Client: A phenylalanine sits in the middle of the helical face I want to bind, on the bacterial exodeoxyribonuclease 7 small subunit.

The target sequence is: MAKKALKKKSESVDFAKAFSELEEITKWFESGSIDVDEGLKKFERGIELSKQCQKKLAEVQNRIEELKNSNK

My starting minibinder, 91 residues long, is: SSLKELKEVVKEIEIIIEKLEELKSEIKELLKRKGDNKKIAKKILRAGVKLFIIIIRLLRELQNGGYFDDDPREIAEEEEEEKKKKKKKNN

Backbone model:
Amino acid sequence: MAKKALKKKSESVDFAKAFSELEEITKWFESGSIDVDEGLKKFERGIELSKQCQKKLAEVQNRIEELKNSNK
Amino acid sequence: SSLKELKEVVKEIEIIIEKLEELKSEIKELLKRKGDNKKIAKKILRAGVKLFIIIIRLLRELQNGGYFDDDPREIAEEEEEEKKKKKKKNN
Repeated sequence: MAKKALKKKSESVDFAKAFSELEEITKWFESGSIDVDEGLKKFERGIELSKQCQKKLAEVQNRIEELKNSNK
Repeated sequence: SSLKELKEVVKEIEIIIEKLEELKSEIKELLKRKGDNKKIAKKILRAGVKLFIIIIRLLRELQNGGYFDDDPREIAEEEEEEKKKKKKKNN
């Protein structure tokens, strides 16, 4: 029942997937001809992914601050 | 230093996301109106892509700095060890 190490890699993979999907979205827009309706859907998805990444960064920031405060 | 840089990047990303939300709202309003608004909507979409690219660059910089790949506990320990070294060297 030693399953604790696997969670570390799971967190890294989740962020990497969001980051990769953001890059794919920008490449789609750069490919030339854009369908506006599909473009809006991808734009909304890009915003969602950006928010997910920003939220994870804020969580990391808070954990680092908590560790620093407990080590006064 | 490292924590200050992280705070600044998080804040910058938040501002960019707010701008993207505004652009999204503008596109939706344009598409609701009658007329040939698709050309303008495409221009707004492309402007927003430039903002997404900035976010990607900021995130990549943090990834290269190890903020996403490492346990936060490890990062905090490295900062404390560096501070202790500087204190002892100055004292």

Consultant: That is the target's Phe43, which binder helices 1 and 2 both touch. Every structure and outcome here is a computed view of the interface, with nothing measured at the bench. Mutated residues are always the binder's, and the partners they touch are the target's. Each trial is compared with the working design, the best so far.

Client: The first trial is p.Leu20Ile + p.Ile56Tyr. Leu20 in helix 1 rests on Phe43 and Ile47, and Ile56 in helix 2 on Leu22 and Glu23.

Consultant: Predicted affinity is lower. Ile20 keeps the same partners, but Tyr56 loses Leu22, and the salt bridge from binder Arg60 to Glu23 disappears, as does binder Arg46's hydrogen bond to the Gly32 backbone. The ring may be too bulky here, though neither mutation is tested alone.

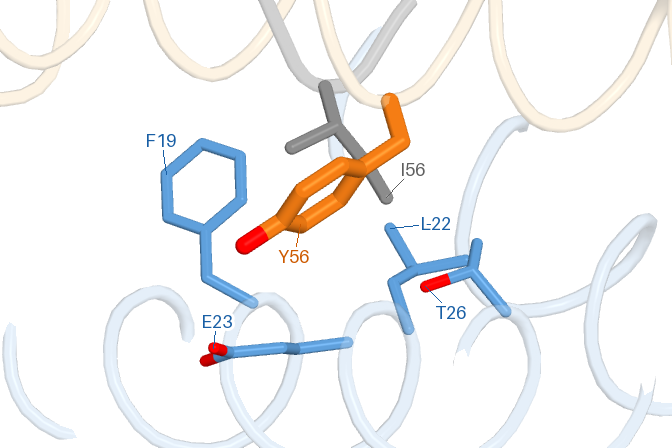
The p.Ile56Tyr site with target Phe19, Leu22, Glu23 and Thr26, showing the old side chain in gray, the new in orange and target residues in blue. Here and below, any dashes link polar atoms that lie close in one sampled model; a bond that most other predictions lack is treated as absent in the text.

Client: What about p.Lys42Leu + p.Arg60Ala in helix 2? Lys42 hydrogen-bonds to the Ile34 backbone and touches Val36, while Arg60 pairs with Glu23.

Consultant: Predicted binding is essentially unchanged, so neither is kept. Leu42 lies against Ile34 and Val36, and Ala60 against Phe19. The new nonpolar contacts may offset the lost polar ones.

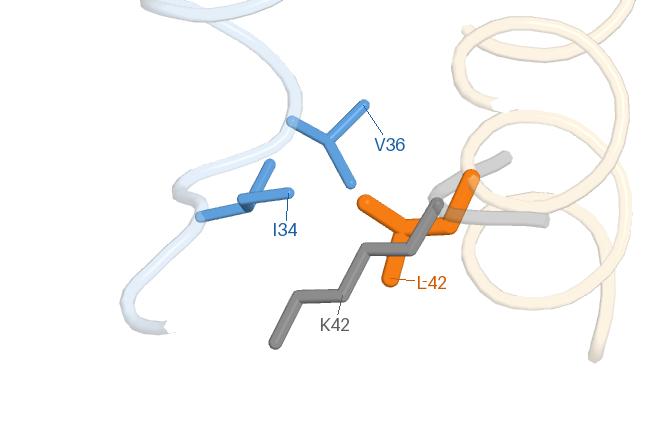
The p.Lys42Leu site beside target Ile34 and Val36.

Client: And p.Glu80Asp? Glu80, in helix 3, has no stable partner.

Consultant: It performs about the same in silico and is left out. Aspartate finds no partner either, so shortening this acid probably changes little.

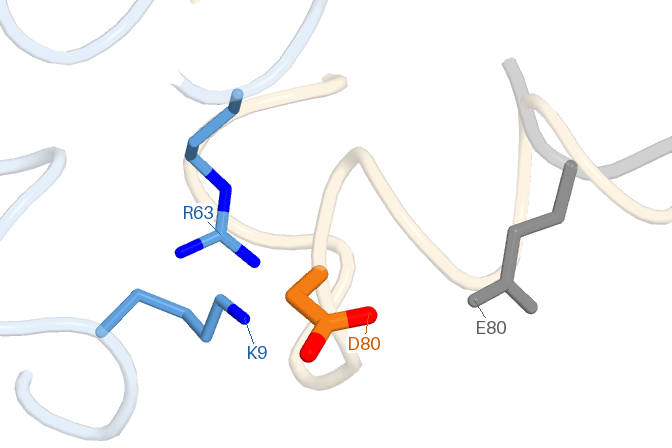
The p.Glu80Asp site with target Lys9 and Arg63, the old binder overlaid on the new pose.

Client: Take p.Phe52Asp + p.Glu80Tyr. Phe52 in helix 2 covers Phe43, Gly46 and Ile47, while Glu80 is unengaged.

Consultant: The pair is predicted to weaken binding. Asp52 gives up those partners and touches Leu22, while Tyr80 reaches Asn71. Glycine leaves room for a large nonpolar neighbour, and a short, charged one probably fills that space poorly.

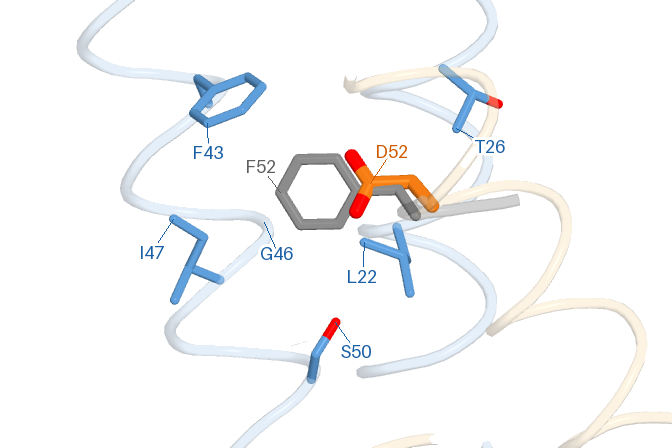
The p.Phe52Asp site among target Leu22, Thr26, Phe43, Gly46, Ile47 and Ser50.

Client: How does p.Val49Ala fare? Val49 in helix 2 touches Thr26 and Phe29.

Consultant: Predicted affinity holds level, and valine stays. Ala49 loses Thr26 but keeps Phe29, which suggests a methyl group is enough.

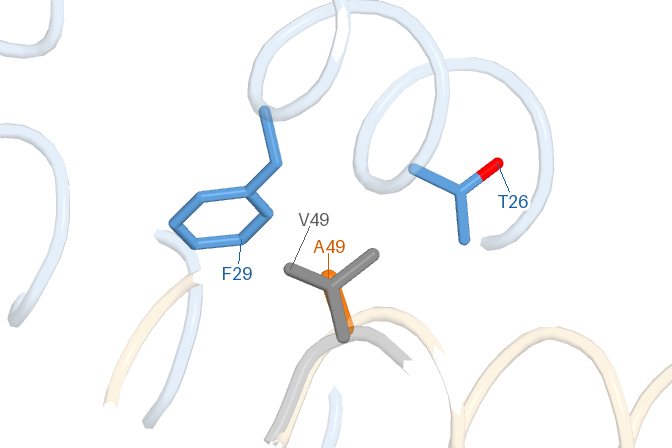
The p.Val49Ala site with target Thr26 and Phe29.

Client: What of p.Tyr67Leu, in the loop after helix 2? Tyr67 only grazes Val60.

Consultant: It outperforms in silico and becomes the working design. Leu67 merely brushes Leu57 and Val60, but binder Leu6 gains both, and binder Pro72 meets Arg63, while binder Gln63 loses Phe19. The smaller, nonpolar residue may let its neighbours settle closer, since its own contacts explain little.

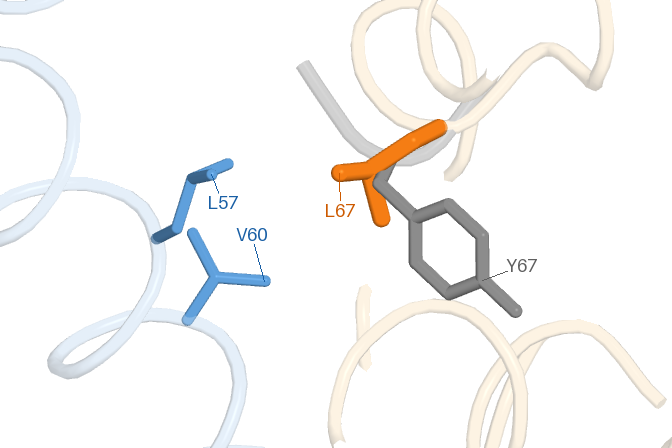
The p.Tyr67Leu site near target Leu57 and Val60.

Client: Consider p.Leu6Phe + p.Phe52Gln. Leu6 in helix 1 lies on Leu57, Val60 and Gln61, and Phe52 now touches Leu22 as well as Phe43, Gly46 and Ile47.

Consultant: Predicted affinity is far lower. Phe6 keeps the same partners. Gln52 retains Phe43 and Gly46 and hydrogen-bonds to the Phe43 backbone, but loses Leu22 and Ile47. A polar group in this greasy patch is a plausible cause, although crowding by Phe6 could contribute.

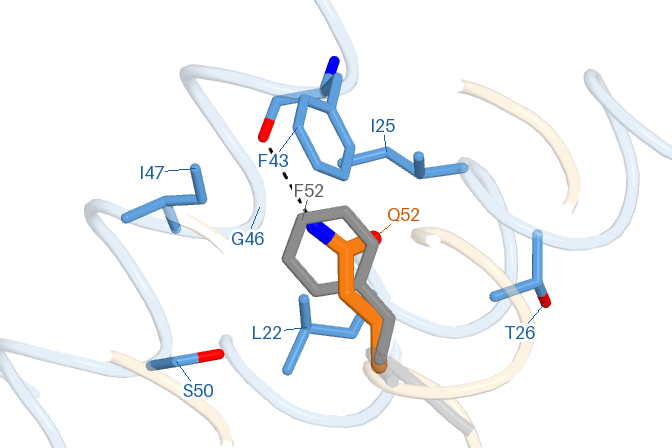
The p.Phe52Gln site among target Leu22, Ile25, Thr26, Phe43, Gly46, Ile47 and Ser50.

Client: And p.Val49Ala + p.Ile56Val? Val49 touches Thr26 and Phe29, and Ile56 now meets Phe19, Leu22 and Glu23.

Consultant: Together they are predicted to strengthen binding, and both join Leu67 in the working design. Ala49 keeps Phe29, Val56 keeps its predecessor's partners, and binder Ile53 gains Glu30. Smaller side chains may let helix 2 sit closer. Ala49 alone was neutral earlier, which points to Val56 or the combination.

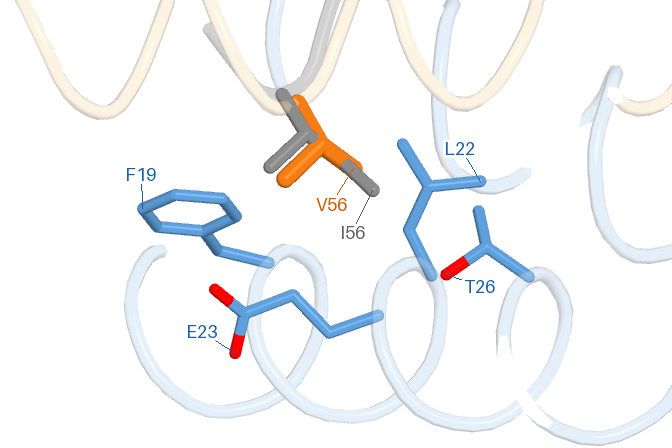
The p.Ile56Val site with target Phe19, Leu22, Glu23 and Thr26.

Client: How about p.Lys38Glu + p.Phe52Leu? Lys38 in helix 2 leans on Val36, and Phe52 spans Leu22, Phe43, Gly46 and Ile47.

Consultant: The prediction hardly moves, so neither is adopted. Glu38 still touches Val36. Leu52 holds Phe43 and Gly46, and binder Ile27 picks up Phe43. Leucine loses the same partners glutamine did, so nonpolar character may matter more than the ring itself.

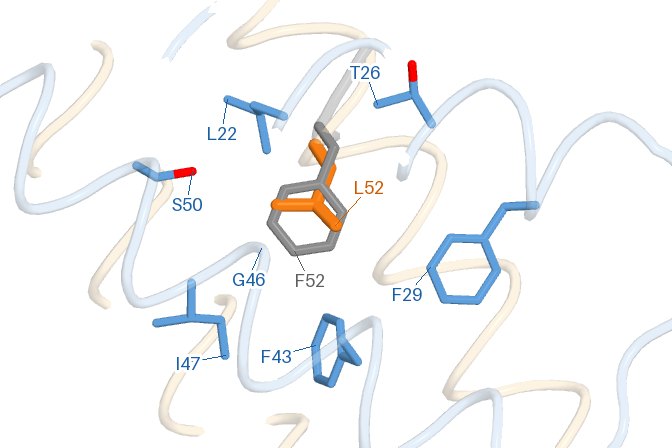
The p.Phe52Leu site among target Leu22, Thr26, Phe29, Phe43, Gly46, Ile47 and Ser50.

Client: What happens with p.Glu21Arg + p.Lys28Leu in helix 1? Glu21 touches Ile47 and forms a salt bridge with Lys51, while Lys28 forms one with Glu44.

Consultant: They perform comparably in silico, and the working design stands. Both bridges go: Arg21 puts a positive charge near Lys51, and Leu28 just skims Leu40. Water-exposed ion pairs often contribute little, which could explain the tolerance.

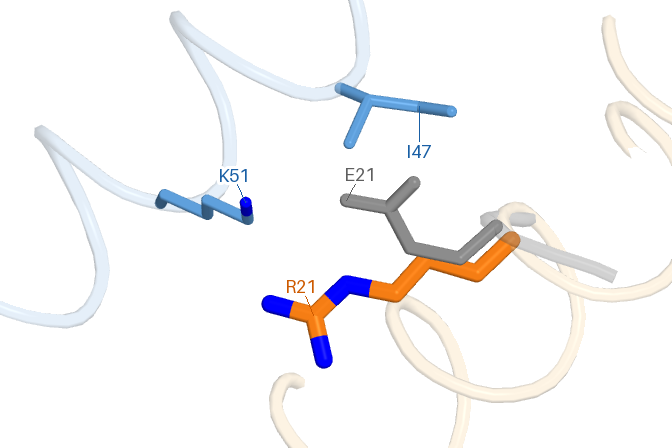
The p.Glu21Arg site with target Ile47 and Lys51.

Client: Take p.Phe52Met + p.Ile55Lys. Phe52 has the same partners as before, and Ile55 in helix 2 lightly touches Leu22 and Ser50.

Consultant: This pair underperforms in silico. The binder shifts, with Met52 moving to Thr26 and Glu30, and Lys55 to Phe19, Glu23 and Thr26. Lysine may be pulling its charge out of a nonpolar seam, so I cannot conclude that methionine is unsuitable.

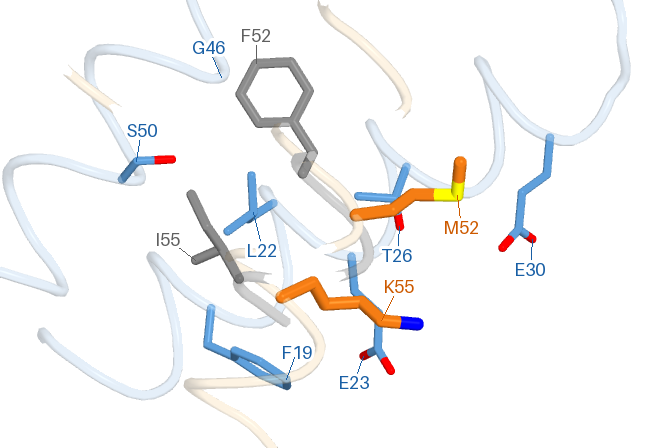
The p.Phe52Met and p.Ile55Lys sites with target Phe19, Leu22, Glu23, Thr26, Glu30, Gly46 and Ser50.

Client: And p.Glu14Phe? Glu14 in helix 1 scarcely reaches Gln54.

Consultant: Predicted affinity is similar, and glutamate stays. Phe14 is just as marginal against Gln54, so the ring seems to find nothing to bury itself against.

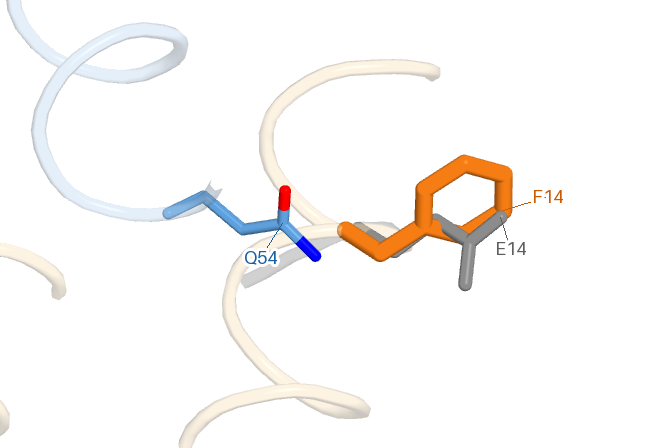
The p.Glu14Phe site near target Gln54.

Client: What about p.Lys7Arg + p.Ile27Val in helix 1? Lys7 touches Gln61 and pairs with Glu65, while Ile27 rests on Leu40.

Consultant: No real change is predicted, and neither is kept. Both conservative replacements preserve those contacts, which probably explains it, although Arg7 also comes near the like-charged Lys68.

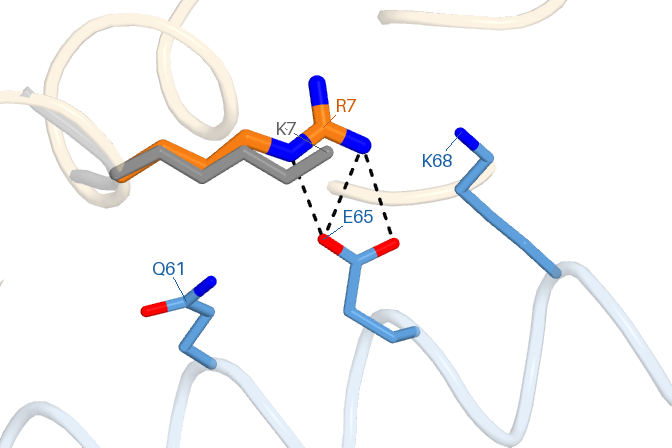
The p.Lys7Arg site with target Gln61, Glu65 and Lys68.

Client: Consider p.Lys28Trp + p.Ile44Leu. Lys28 bridges to Glu44, and the binder's Ile44, in helix 2, grazes Phe43.

Consultant: They tie with the working design in silico and are set aside. Trp28 lies on Leu40 and hydrogen-bonds to Glu44, perhaps an even trade for the salt bridge. Leu44 remains at the fringe of Phe43.

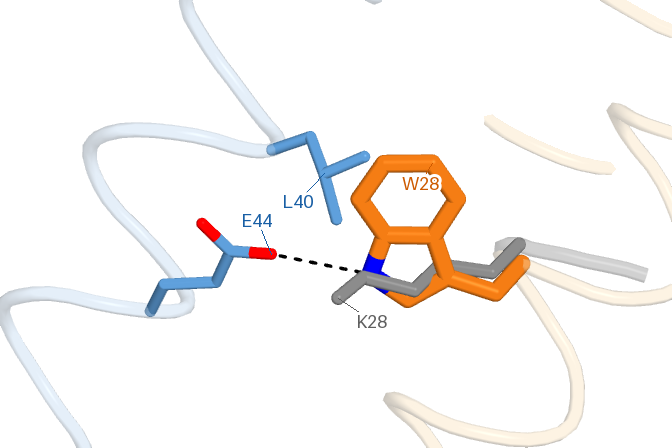
The p.Lys28Trp site with target Leu40 and Glu44.

Client: How does p.Lys38Gly + p.Asp69Tyr do? Lys38 touches Val36, and Asp69 in the loop has no lasting partner.

Consultant: Predicted binding stays about where it was, so both are dropped. Gly38 keeps only a faint touch on Val36, and Tyr69 finds no partner. With glutamate also tolerated, position 38 appears undemanding.

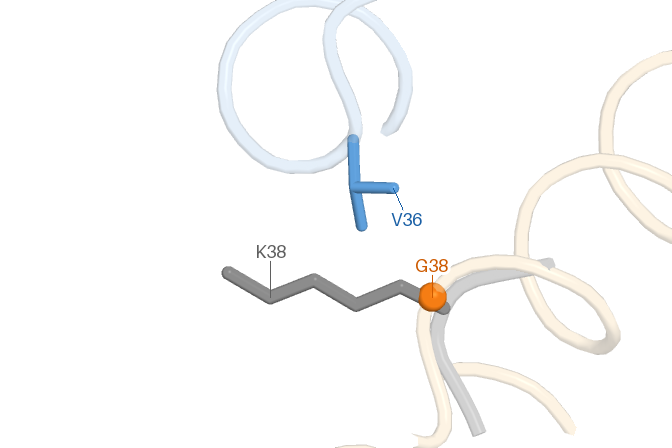
The p.Lys38Gly site beside target Val36.

Client: And p.Ile55Lys + p.Lys83Arg? Ile55 brushes Leu22 and Ser50, while Lys83 in helix 3 sits near the like-charged Lys68.

Consultant: Predicted affinity is lower. Arg83 has no steady partner, and Lys55 again meets Phe19, Glu23 and Thr26 as the binder shifts. Binder Leu31, Lys38 and Lys42 all lose Val36. Seeing a shift with Phe52 intact makes Lys55 the likely culprit, though it is never tested alone.

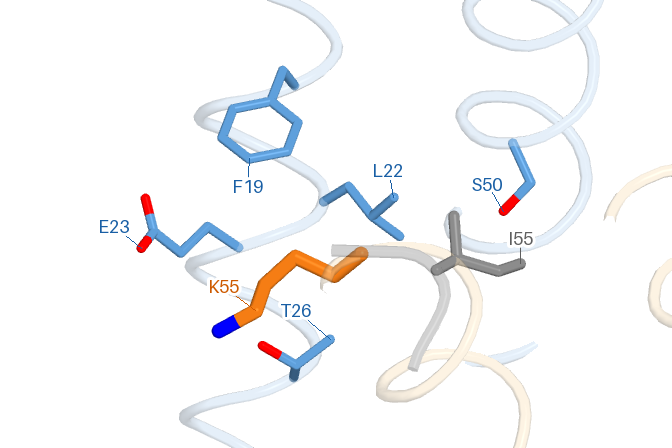
The p.Ile55Lys site with target Phe19, Leu22, Glu23, Thr26 and Ser50.

Client: What of p.Glu81Ile? Glu81 in helix 3 makes no steady contact.

Consultant: It is neutral in silico and is not adopted. Ile81 makes none either, presumably because it lies away from the interface.

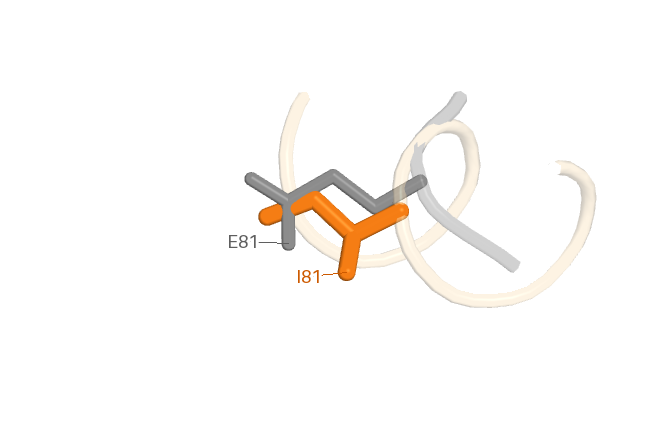
The p.Glu81Ile site, with no target residue close enough to draw.

Client: Which design is best overall?

Consultant: The one carrying p.Val49Ala + p.Ile56Val + p.Tyr67Leu. It outperforms the starting design in silico, and its interface is predicted with confidence.

Its sequence is: SSLKELKEVVKEIEIIIEKLEELKSEIKELLKRKGDNKKIAKKILRAGAKLFIIIVRLLRELQNGGLFDDDPREIAEEEEEEKKKKKKKNN

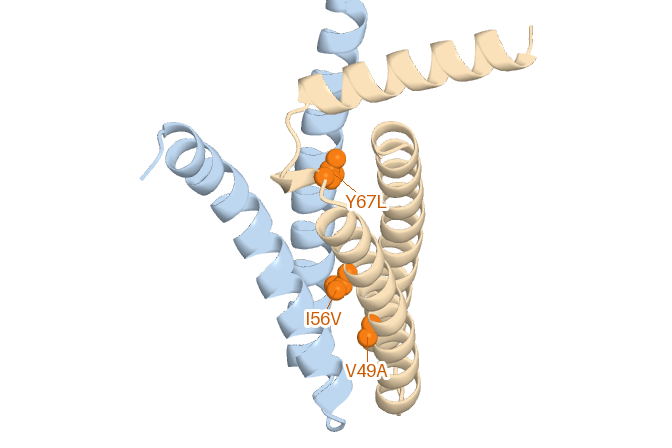
The whole final complex, with the target in pale blue, the binder in pale orange and side chains that differ from the start as orange spheres.

Client: So what does this target want from a binder?

Consultant: The predictions favor a long nonpolar seam. At its centre, binder position 52 suits phenylalanine or leucine over Phe43 and Gly46, flanked by binder Leu20, Leu23 and Leu45. Toward one end, binder Leu6, Val10, Leu59, Leu62 and Phe68 gather around Leu57. Toward the other, binder Ile27 and Leu31 cover Leu40 and Val36. Most of these supporting roles are inferred from contacts alone.

The predictions also favor modest size nearby: valine at binder position 56 against Phe19 and Leu22, together with alanine at 49 against Phe29, and leucine at 67 near Leu57 and Val60. The salt bridges from binder positions 21, 28 and 60 look replaceable, and changes at 14, 38, 69 and 81 bring no predicted gain.

They argue against a polar or charged residue at binder position 52, lysine at 55 and a bulky ring at 56, although each of those warnings comes from paired mutations.